# Nanobody variants against an EVE domain-containing protein

The target is an EVE domain-containing protein, possibly represented here by a single domain. Its binding site spans several strands, nearby loops and an acidic helical surface.

Target sequence: MPYAIKAEIEDPQAETFVFAAQKTMYGGKHIAEGDVVYLFASENEGGQGLVARGVVTSSEATPRRPDLERQTPRASVSVRRTALATRRLGRDELKRFKDWQDGRPETELNFKFYRQATNKIIGVSDKASEFLDSFF

Starting nanobody (VHH) sequence: QLQLVETGGGLVKPGGSLRLSCVVSGFTIRWRLWAWVRQAPGKELEWVSDILGVDGITYYADSVKGRFTISTDNAKNTLYLQMSSLKPEDTAVYYCARALRIRGLSYDYWGQGTQVTVSS

Predicted structure:
Amino acid sequence: MPYAIKAEIEDPQAETFVFAAQKTMYGGKHIAEGDVVYLFASENEGGQGLVARGVVTSSEATPRRPDLERQTPRASVSVRRTALATRRLGRDELKRFKDWQDGRPETELNFKFYRQATNKIIGVSDKASEFLDSFF
Amino acid sequence: QLQLVETGGGLVKPGGSLRLSCVVSGFTIRWRLWAWVRQAPGKELEWVSDILGVDGITYYADSVKGRFTISTDNAKNTLYLQMSSLKPEDTAVYYCARALRIRGLSYDYWGQGTQVTVSS
Repeated sequence: MPYAIKAEIEDPQAETFVFAAQKTMYGGKHIAEGDVVYLFASENEGGQGLVARGVVTSSEATPRRPDLERQTPRASVSVRRTALATRRLGRDELKRFKDWQDGRPETELNFKFYRQATNKIIGVSDKASEFLDSFF
Repeated sequence: QLQLVETGGGLVKPGGSLRLSCVVSGFTIRWRLWAWVRQAPGKELEWVSDILGVDGITYYADSVKGRFTISTDNAKNTLYLQMSSLKPEDTAVYYCARALRIRGLSYDYWGQGTQVTVSS
């Protein structure tokens, strides 16, 4: 399963990225070293969506807080960039895909990243990853 | 289940060539980092080469640069190692593996290996 991260990205041209204690959803907690990952720069923090594809170079689960009954798993990851996106893909392109059962990769990405615009690590389908590859 | 099967090993004279294949089932090779590693008799494991399945970016140990080429065929879910200008010191069991680190000796799944013998 490939993965994607939407987070604050200060330098979208960087060769390495570090993401501390990111919320994980939709299978994102299984992200591990050697996984392919796609990076989205969060529009709420001034980004433009898809910026890069890379490989996970470190992954560590954040310990659960014992004082919280419910908590979403979190992970810290490092990424080495292997490619830069060559075309725009972000909130403006994805938010219109709201037929949640249409099986489109755009709908999957909208559901996972933009229905609730919180920053997070997600697992993505092979179909969504092939779609994302078309932007590189 | 994830399974890796190496083939293509054999006996070859110094200066010869071989192509190793690694057929992967149970996981799509495109979405991970993959490696060839080798172990000569009585020696520690030696990292040979890595490839990232999605874009074909490669890394090589200094001992094999210019002689070995790692590649993938994502449609066949298969990795390859083209070995040329083989030397007696290349004699080893060669494994394909699912890598956890670029240029590292950290792997979570292995094949059974294929023997390469370079001898006069």

All structures are computed, so every binding outcome is a prediction rather than a measurement. Numbering is sequential along each chain and follows no antibody scheme. Each trial makes one or more swaps in the parent sequence, the best binder design up to that point, and is compared with it.

## CDR1 at the strand edge and helix

In trial 1, changing arginine 32 to histidine and leucine 33 to valine is predicted to weaken binding greatly. In the parent, binder Arg32 forms a salt bridge with target Asp35 and a hydrogen bond to the backbone of target Glu33, while binder Leu33 pairs backbone to backbone with target Gly34. The variant cannot be placed reliably. Histidine, shorter and mostly neutral, probably forfeits the salt bridge, but either swap could be responsible.

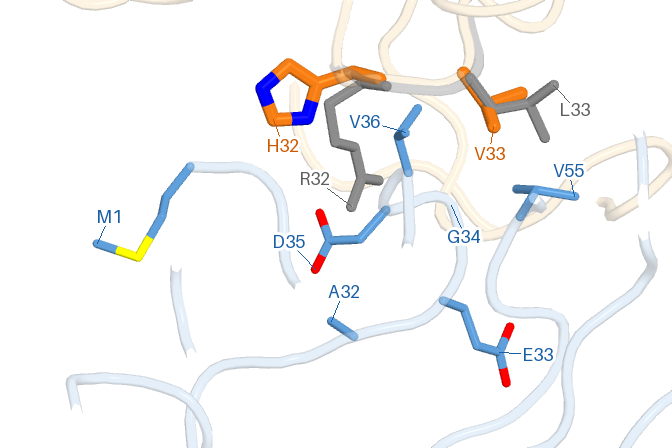
Arginine 32 to histidine and leucine 33 to valine, overlaid on the parent pose, with old side chains gray, new ones orange and target residues, including Glu33, Gly34 and Asp35, blue. These views use one predicted model apiece and draw its polar contacts as dashes; the text goes by what most predictions agree on, which may be fewer bonds.

In trial 2, swapping tryptophan 31 to tyrosine and arginine 101 to glutamine reduces modelled target engagement relative to the parent sequence. Binder Trp31 rests against target Pro2, Asp126, Ser129 and Glu130, hydrogen-bonds to Asp126 and pairs with the backbone of target Val36. Binder Arg101 only grazes the target. The variant's pose is uncertain, and the smaller ring at position 31 is the likelier cause, though the swaps are not separated.

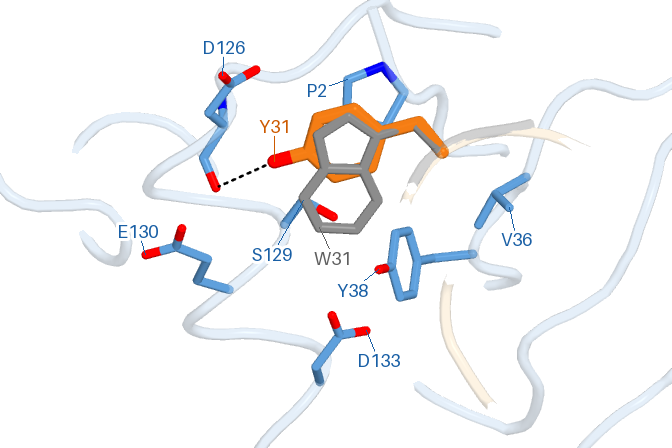
Tryptophan 31 to tyrosine, beside target Pro2, Asp126, Ser129 and Glu130.

Under the swap of tryptophan 31 to leucine in trial 3, predicted affinity goes down sharply. No dependable pose emerges. Leucine is hydrophobic but lacks the broad face and hydrogen-bond donor of the indole, which suggests that hydrophobicity alone is insufficient between target Pro2 and the helix.

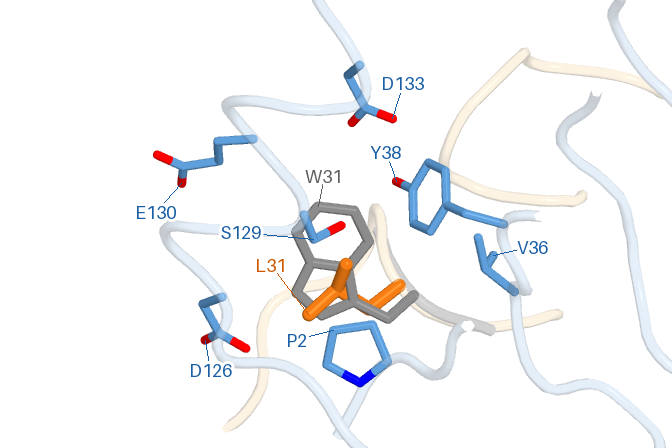
Tryptophan 31 to leucine, beside target Pro2, Val36, Ser129 and Glu130.

## CDR2 and CDR1 across the strands

In trial 4, computed binding after changing valine 54 to lysine and tyrosine 59 to aspartate is much weaker. Binder Val54 lies against target Val36 and Arg53, whereas binder Tyr59 only brushes target Arg80. Lysine would bring a positive charge close to target Arg53, a plausible penalty, but with paired swaps and no trustworthy pose the cause remains open.

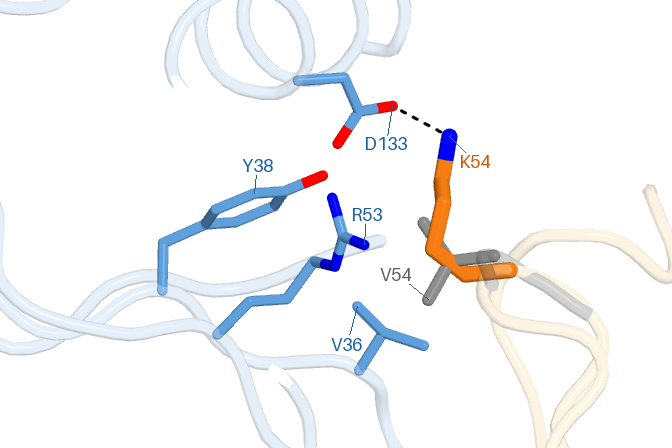
Valine 54 to lysine, near target Val36, Tyr38 and Arg53.

In trial 5, predicted affinity after swapping tryptophan 31 to tyrosine and arginine 32 to alanine stands far below that of the parent sequence. The variant has no well-defined placement. Alanine cannot reproduce the salt bridge to target Asp35, and this loss may compound that of the indole next door.

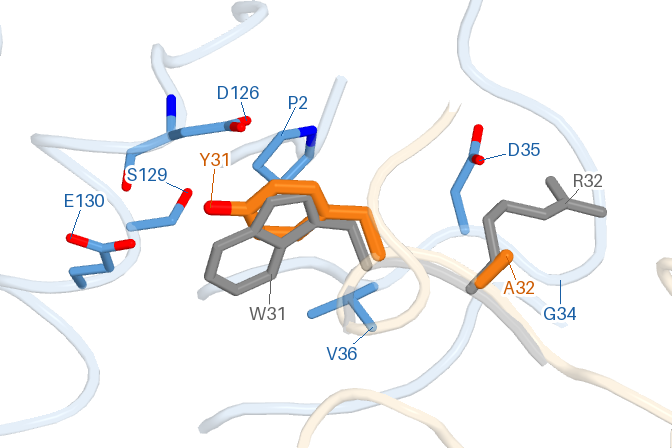
Tryptophan 31 to tyrosine and arginine 32 to alanine, overlaid on the parent pose near target Pro2, Asp35 and Glu130.

In trial 6, changing arginine 32 to glutamine and valine 54 to glutamine greatly weakens modelled binding to the target. Glutamine can hydrogen-bond, but it offers no charge to target Asp35 and is more polar than valine beside target Val36. Either mismatch could matter, and the pose is too uncertain to tell. The starting design remains the parent sequence.

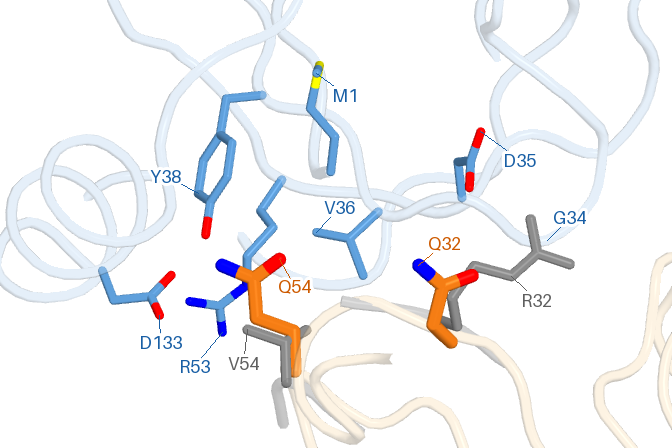
Arginine 32 to glutamine and valine 54 to glutamine, overlaid on the parent pose near target Asp35, Val36 and Arg53.

## The acidic helix and the flanks of the site

In trial 7, swapping arginine 30 to lysine and isoleucine 57 to lysine is predicted to improve binding. Binder Arg30 forms a salt bridge with target Asp133 alone, whereas Lys30 reaches both Glu130 and Asp133. Binder Lys57 gives up isoleucine's packing against target Thr82 and sits near the like charge of target Arg80. Elsewhere, binder Tyr59 gains a hydrogen bond to that arginine, while binder Trp31 and Leu52 lose contact with target Asp126 and Val36, respectively. The added salt bridge may outweigh these costs, although neither swap is isolated. Both are carried forward.

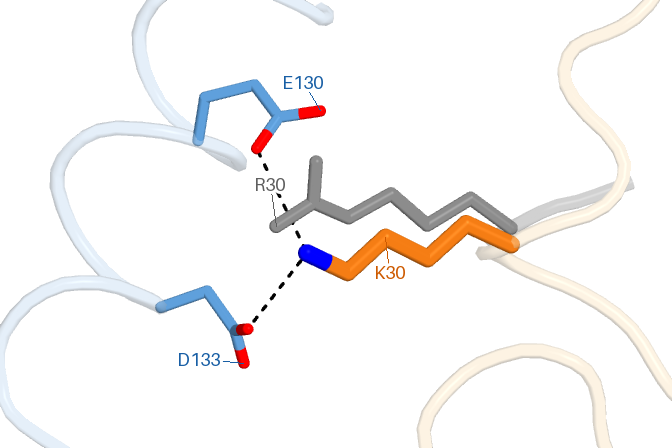
Arginine 30 to lysine, facing target Glu130 and Asp133.

In trial 8, changing leucine 52 to isoleucine and leucine 100 to arginine improves computed target engagement relative to the parent sequence. Binder Ile52 retains leucine's contact with target Val55 and adds Thr82. Binder Arg100 settles against target Glu33, which leucine scarcely reaches in the parent, while binder Tyr59 loses its hydrogen bond. Better packing and a positive charge near an acidic residue could both contribute, and both swaps join the parent sequence.

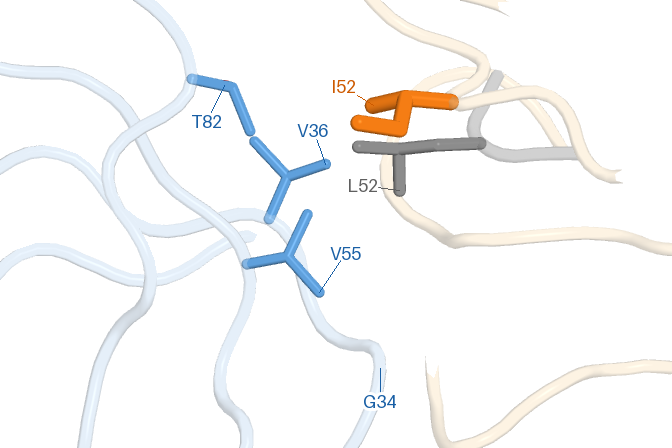
Leucine 52 to isoleucine, near target Val36, Val55 and Thr82.

Under the swaps of lysine 30 to tyrosine and tyrosine 59 to alanine in trial 9, expected affinity goes down steeply. No reliable complex is obtained. Tyrosine cannot replace the salt bridges from binder Lys30 to target Glu130 and Asp133. That loss seems the likelier cause, since binder Tyr59 makes little contact, although it might help support its own loop.

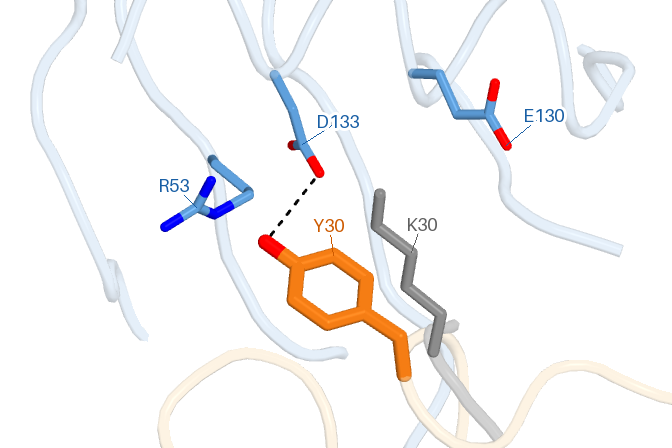
Lysine 30 to tyrosine, near target Arg53, Glu130 and Asp133.

In trial 10, predicted binding after returning lysine 30 to arginine is about the same. Binder Arg30 keeps the salt bridge to target Asp133 but not to Glu130, and binder Trp31 also loses its packing against that glutamate. Either positive side chain apparently serves, which casts doubt on the extra bridge as the explanation for trial 7. The parent sequence keeps Lys30.

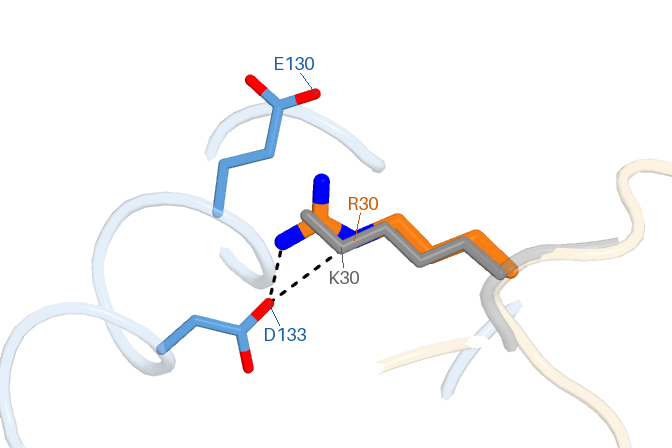
Lysine 30 to arginine, facing target Glu130 and Asp133.

## Around target Val36

In trial 11, modelled affinity after swapping valine 54 to histidine stands below that of the parent sequence. Binder His54 still meets target Val36 and Arg53, but the nanobody shifts. Binder Trp31 loses its backbone hydrogen bond with target Val36, and binder Arg32 loses its hold on target Glu33 and Gly34. New contacts from binder Thr28, Trp31 and Asp55 to target Asp126, Val36 and Arg80, respectively, do not appear to compensate. The bulkier ring probably displaces CDR1 from the strand edge.

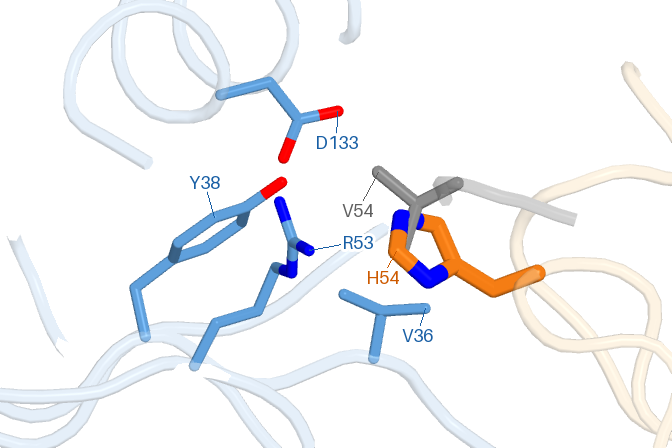
Valine 54 to histidine, near target Val36, Tyr38 and Arg53.

In trial 12, changing tryptophan 31 to alanine severely weakens predicted binding to the target. In this parent, binder Trp31 nestles among target Pro2, Tyr38, Ser129 and Glu130 and hydrogen-bonds to Asp126. The variant lacks a credible pose. A methyl group would leave most of that space empty, consistent with the need for a large ring inferred from leucine.

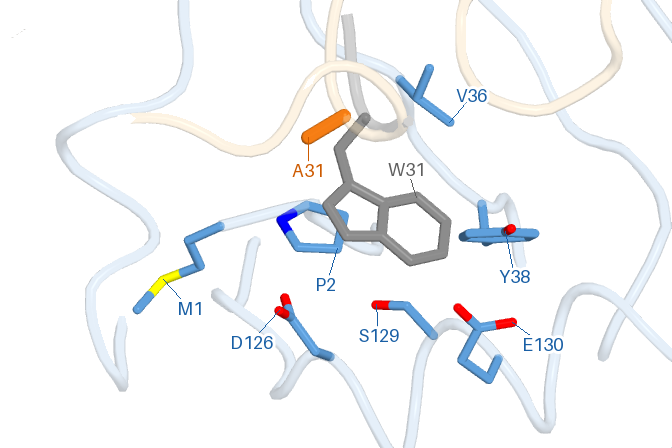
Tryptophan 31 to alanine, overlaid on the parent pose near target Pro2, Tyr38, Ser129 and Glu130.

## Around target Thr82

In trial 13, swapping isoleucine 52 to valine and lysine 57 to arginine is predicted to weaken binding greatly. Binder Val52 keeps contact with target Val55 but no longer reaches Thr82, while binder Arg57 rests on that threonine, which lysine only skims. These modest changes do not explain so large a decline.

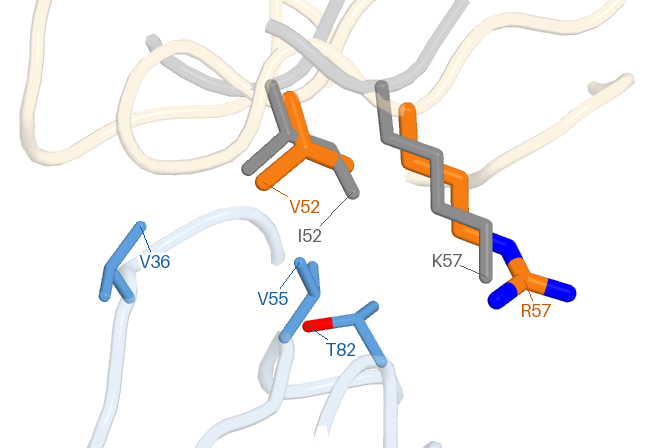
Isoleucine 52 to valine and lysine 57 to arginine, near target Val36, Val55 and Thr82.

In trial 14, returning lysine 57 to isoleucine improves modelled target engagement relative to the parent sequence. Binder Ile57 restores packing against target Thr82, and binder Thr28 gains a hydrogen bond to target Asp126. A branched nonpolar side chain plausibly suits the threonine's methyl group and avoids placing positive charge near target Arg80. The swap is carried forward. Together with trial 10, it leaves the gain in trial 7 unexplained and perhaps dependent on the surrounding sequence.

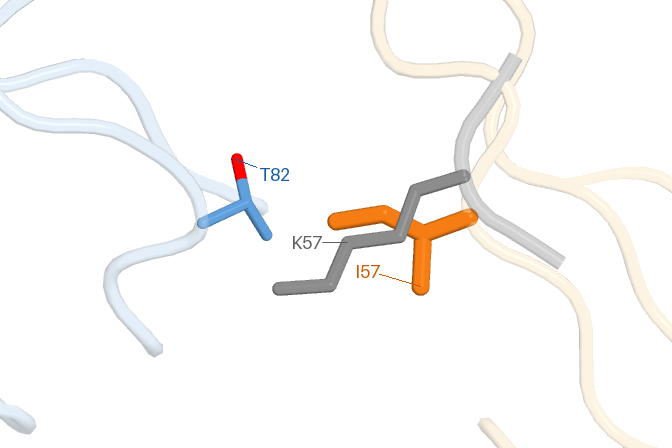
Lysine 57 to isoleucine, beside target Thr82.

Under the swaps of tryptophan 31 to tyrosine and aspartate 55 to serine in trial 15, computed affinity goes down sharply. In the parent, binder Asp55 forms a salt bridge with target Arg53 and a hydrogen bond to target Thr82. Serine removes that charge, while tyrosine shrinks the ring facing the helix. The variant cannot be positioned with confidence, and the share of each swap is unknown.

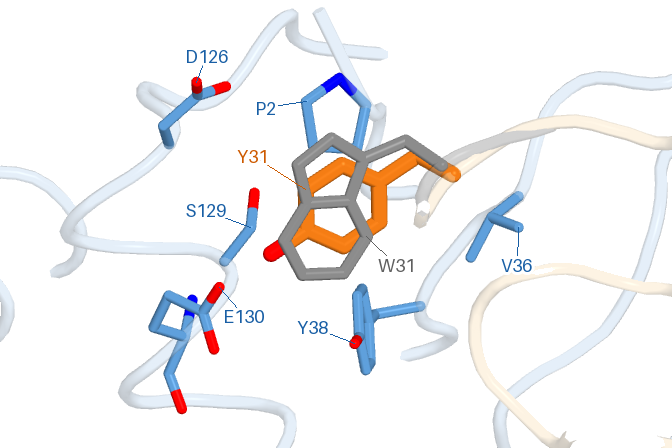
Tryptophan 31 to tyrosine, overlaid on the parent pose near target Pro2, Val36, Tyr38 and Glu130.

## The whole interface

The best design is that of trial 14, which is predicted to bind far better than the start. Its net swaps are arginine 30 to lysine, leucine 52 to isoleucine and leucine 100 to arginine. The interface is modelled with confidence and includes a salt bridge from binder Arg100 to target Glu33.

Final sequence: QLQLVETGGGLVKPGGSLRLSCVVSGFTIKWRLWAWVRQAPGKELEWVSDIIGVDGITYYADSVKGRFTISTDNAKNTLYLQMSSLKPEDTAVYYCARARRIRGLSYDYWGQGTQVTVSS

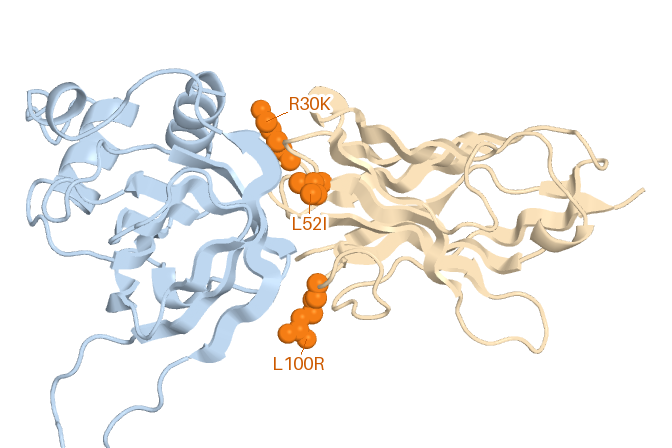
The final complex, with the target pale blue, the binder pale orange and side chains that differ from the start shown as orange spheres.

The predictions favor a binder whose CDR1 pairs with the backbone of target Gly34 and Val36 and sets Trp31 between target Pro2 and the helix. They also favor positive side chains facing the target's acidic residues: lysine or arginine at binder position 30 for Asp133, arginine at 32 for Asp35, and arginine at 100 for Glu33. In CDR2, the preferred arrangement places branched nonpolar Ile52, Val54 and Ile57 over target Val55, Val36 and Thr82, with binder Asp55 opposite target Arg53. Single swaps support the choices at binder positions 31, 54 and 57, whereas the other preferences rest on contacts and paired swaps.

The predictions argue against smaller side chains at binder position 31, bulky or polar ones at 54, and lysine in place of isoleucine at 57 in the final sequence. More tentatively, they disfavor removing the charges at binder positions 30, 32 and 55.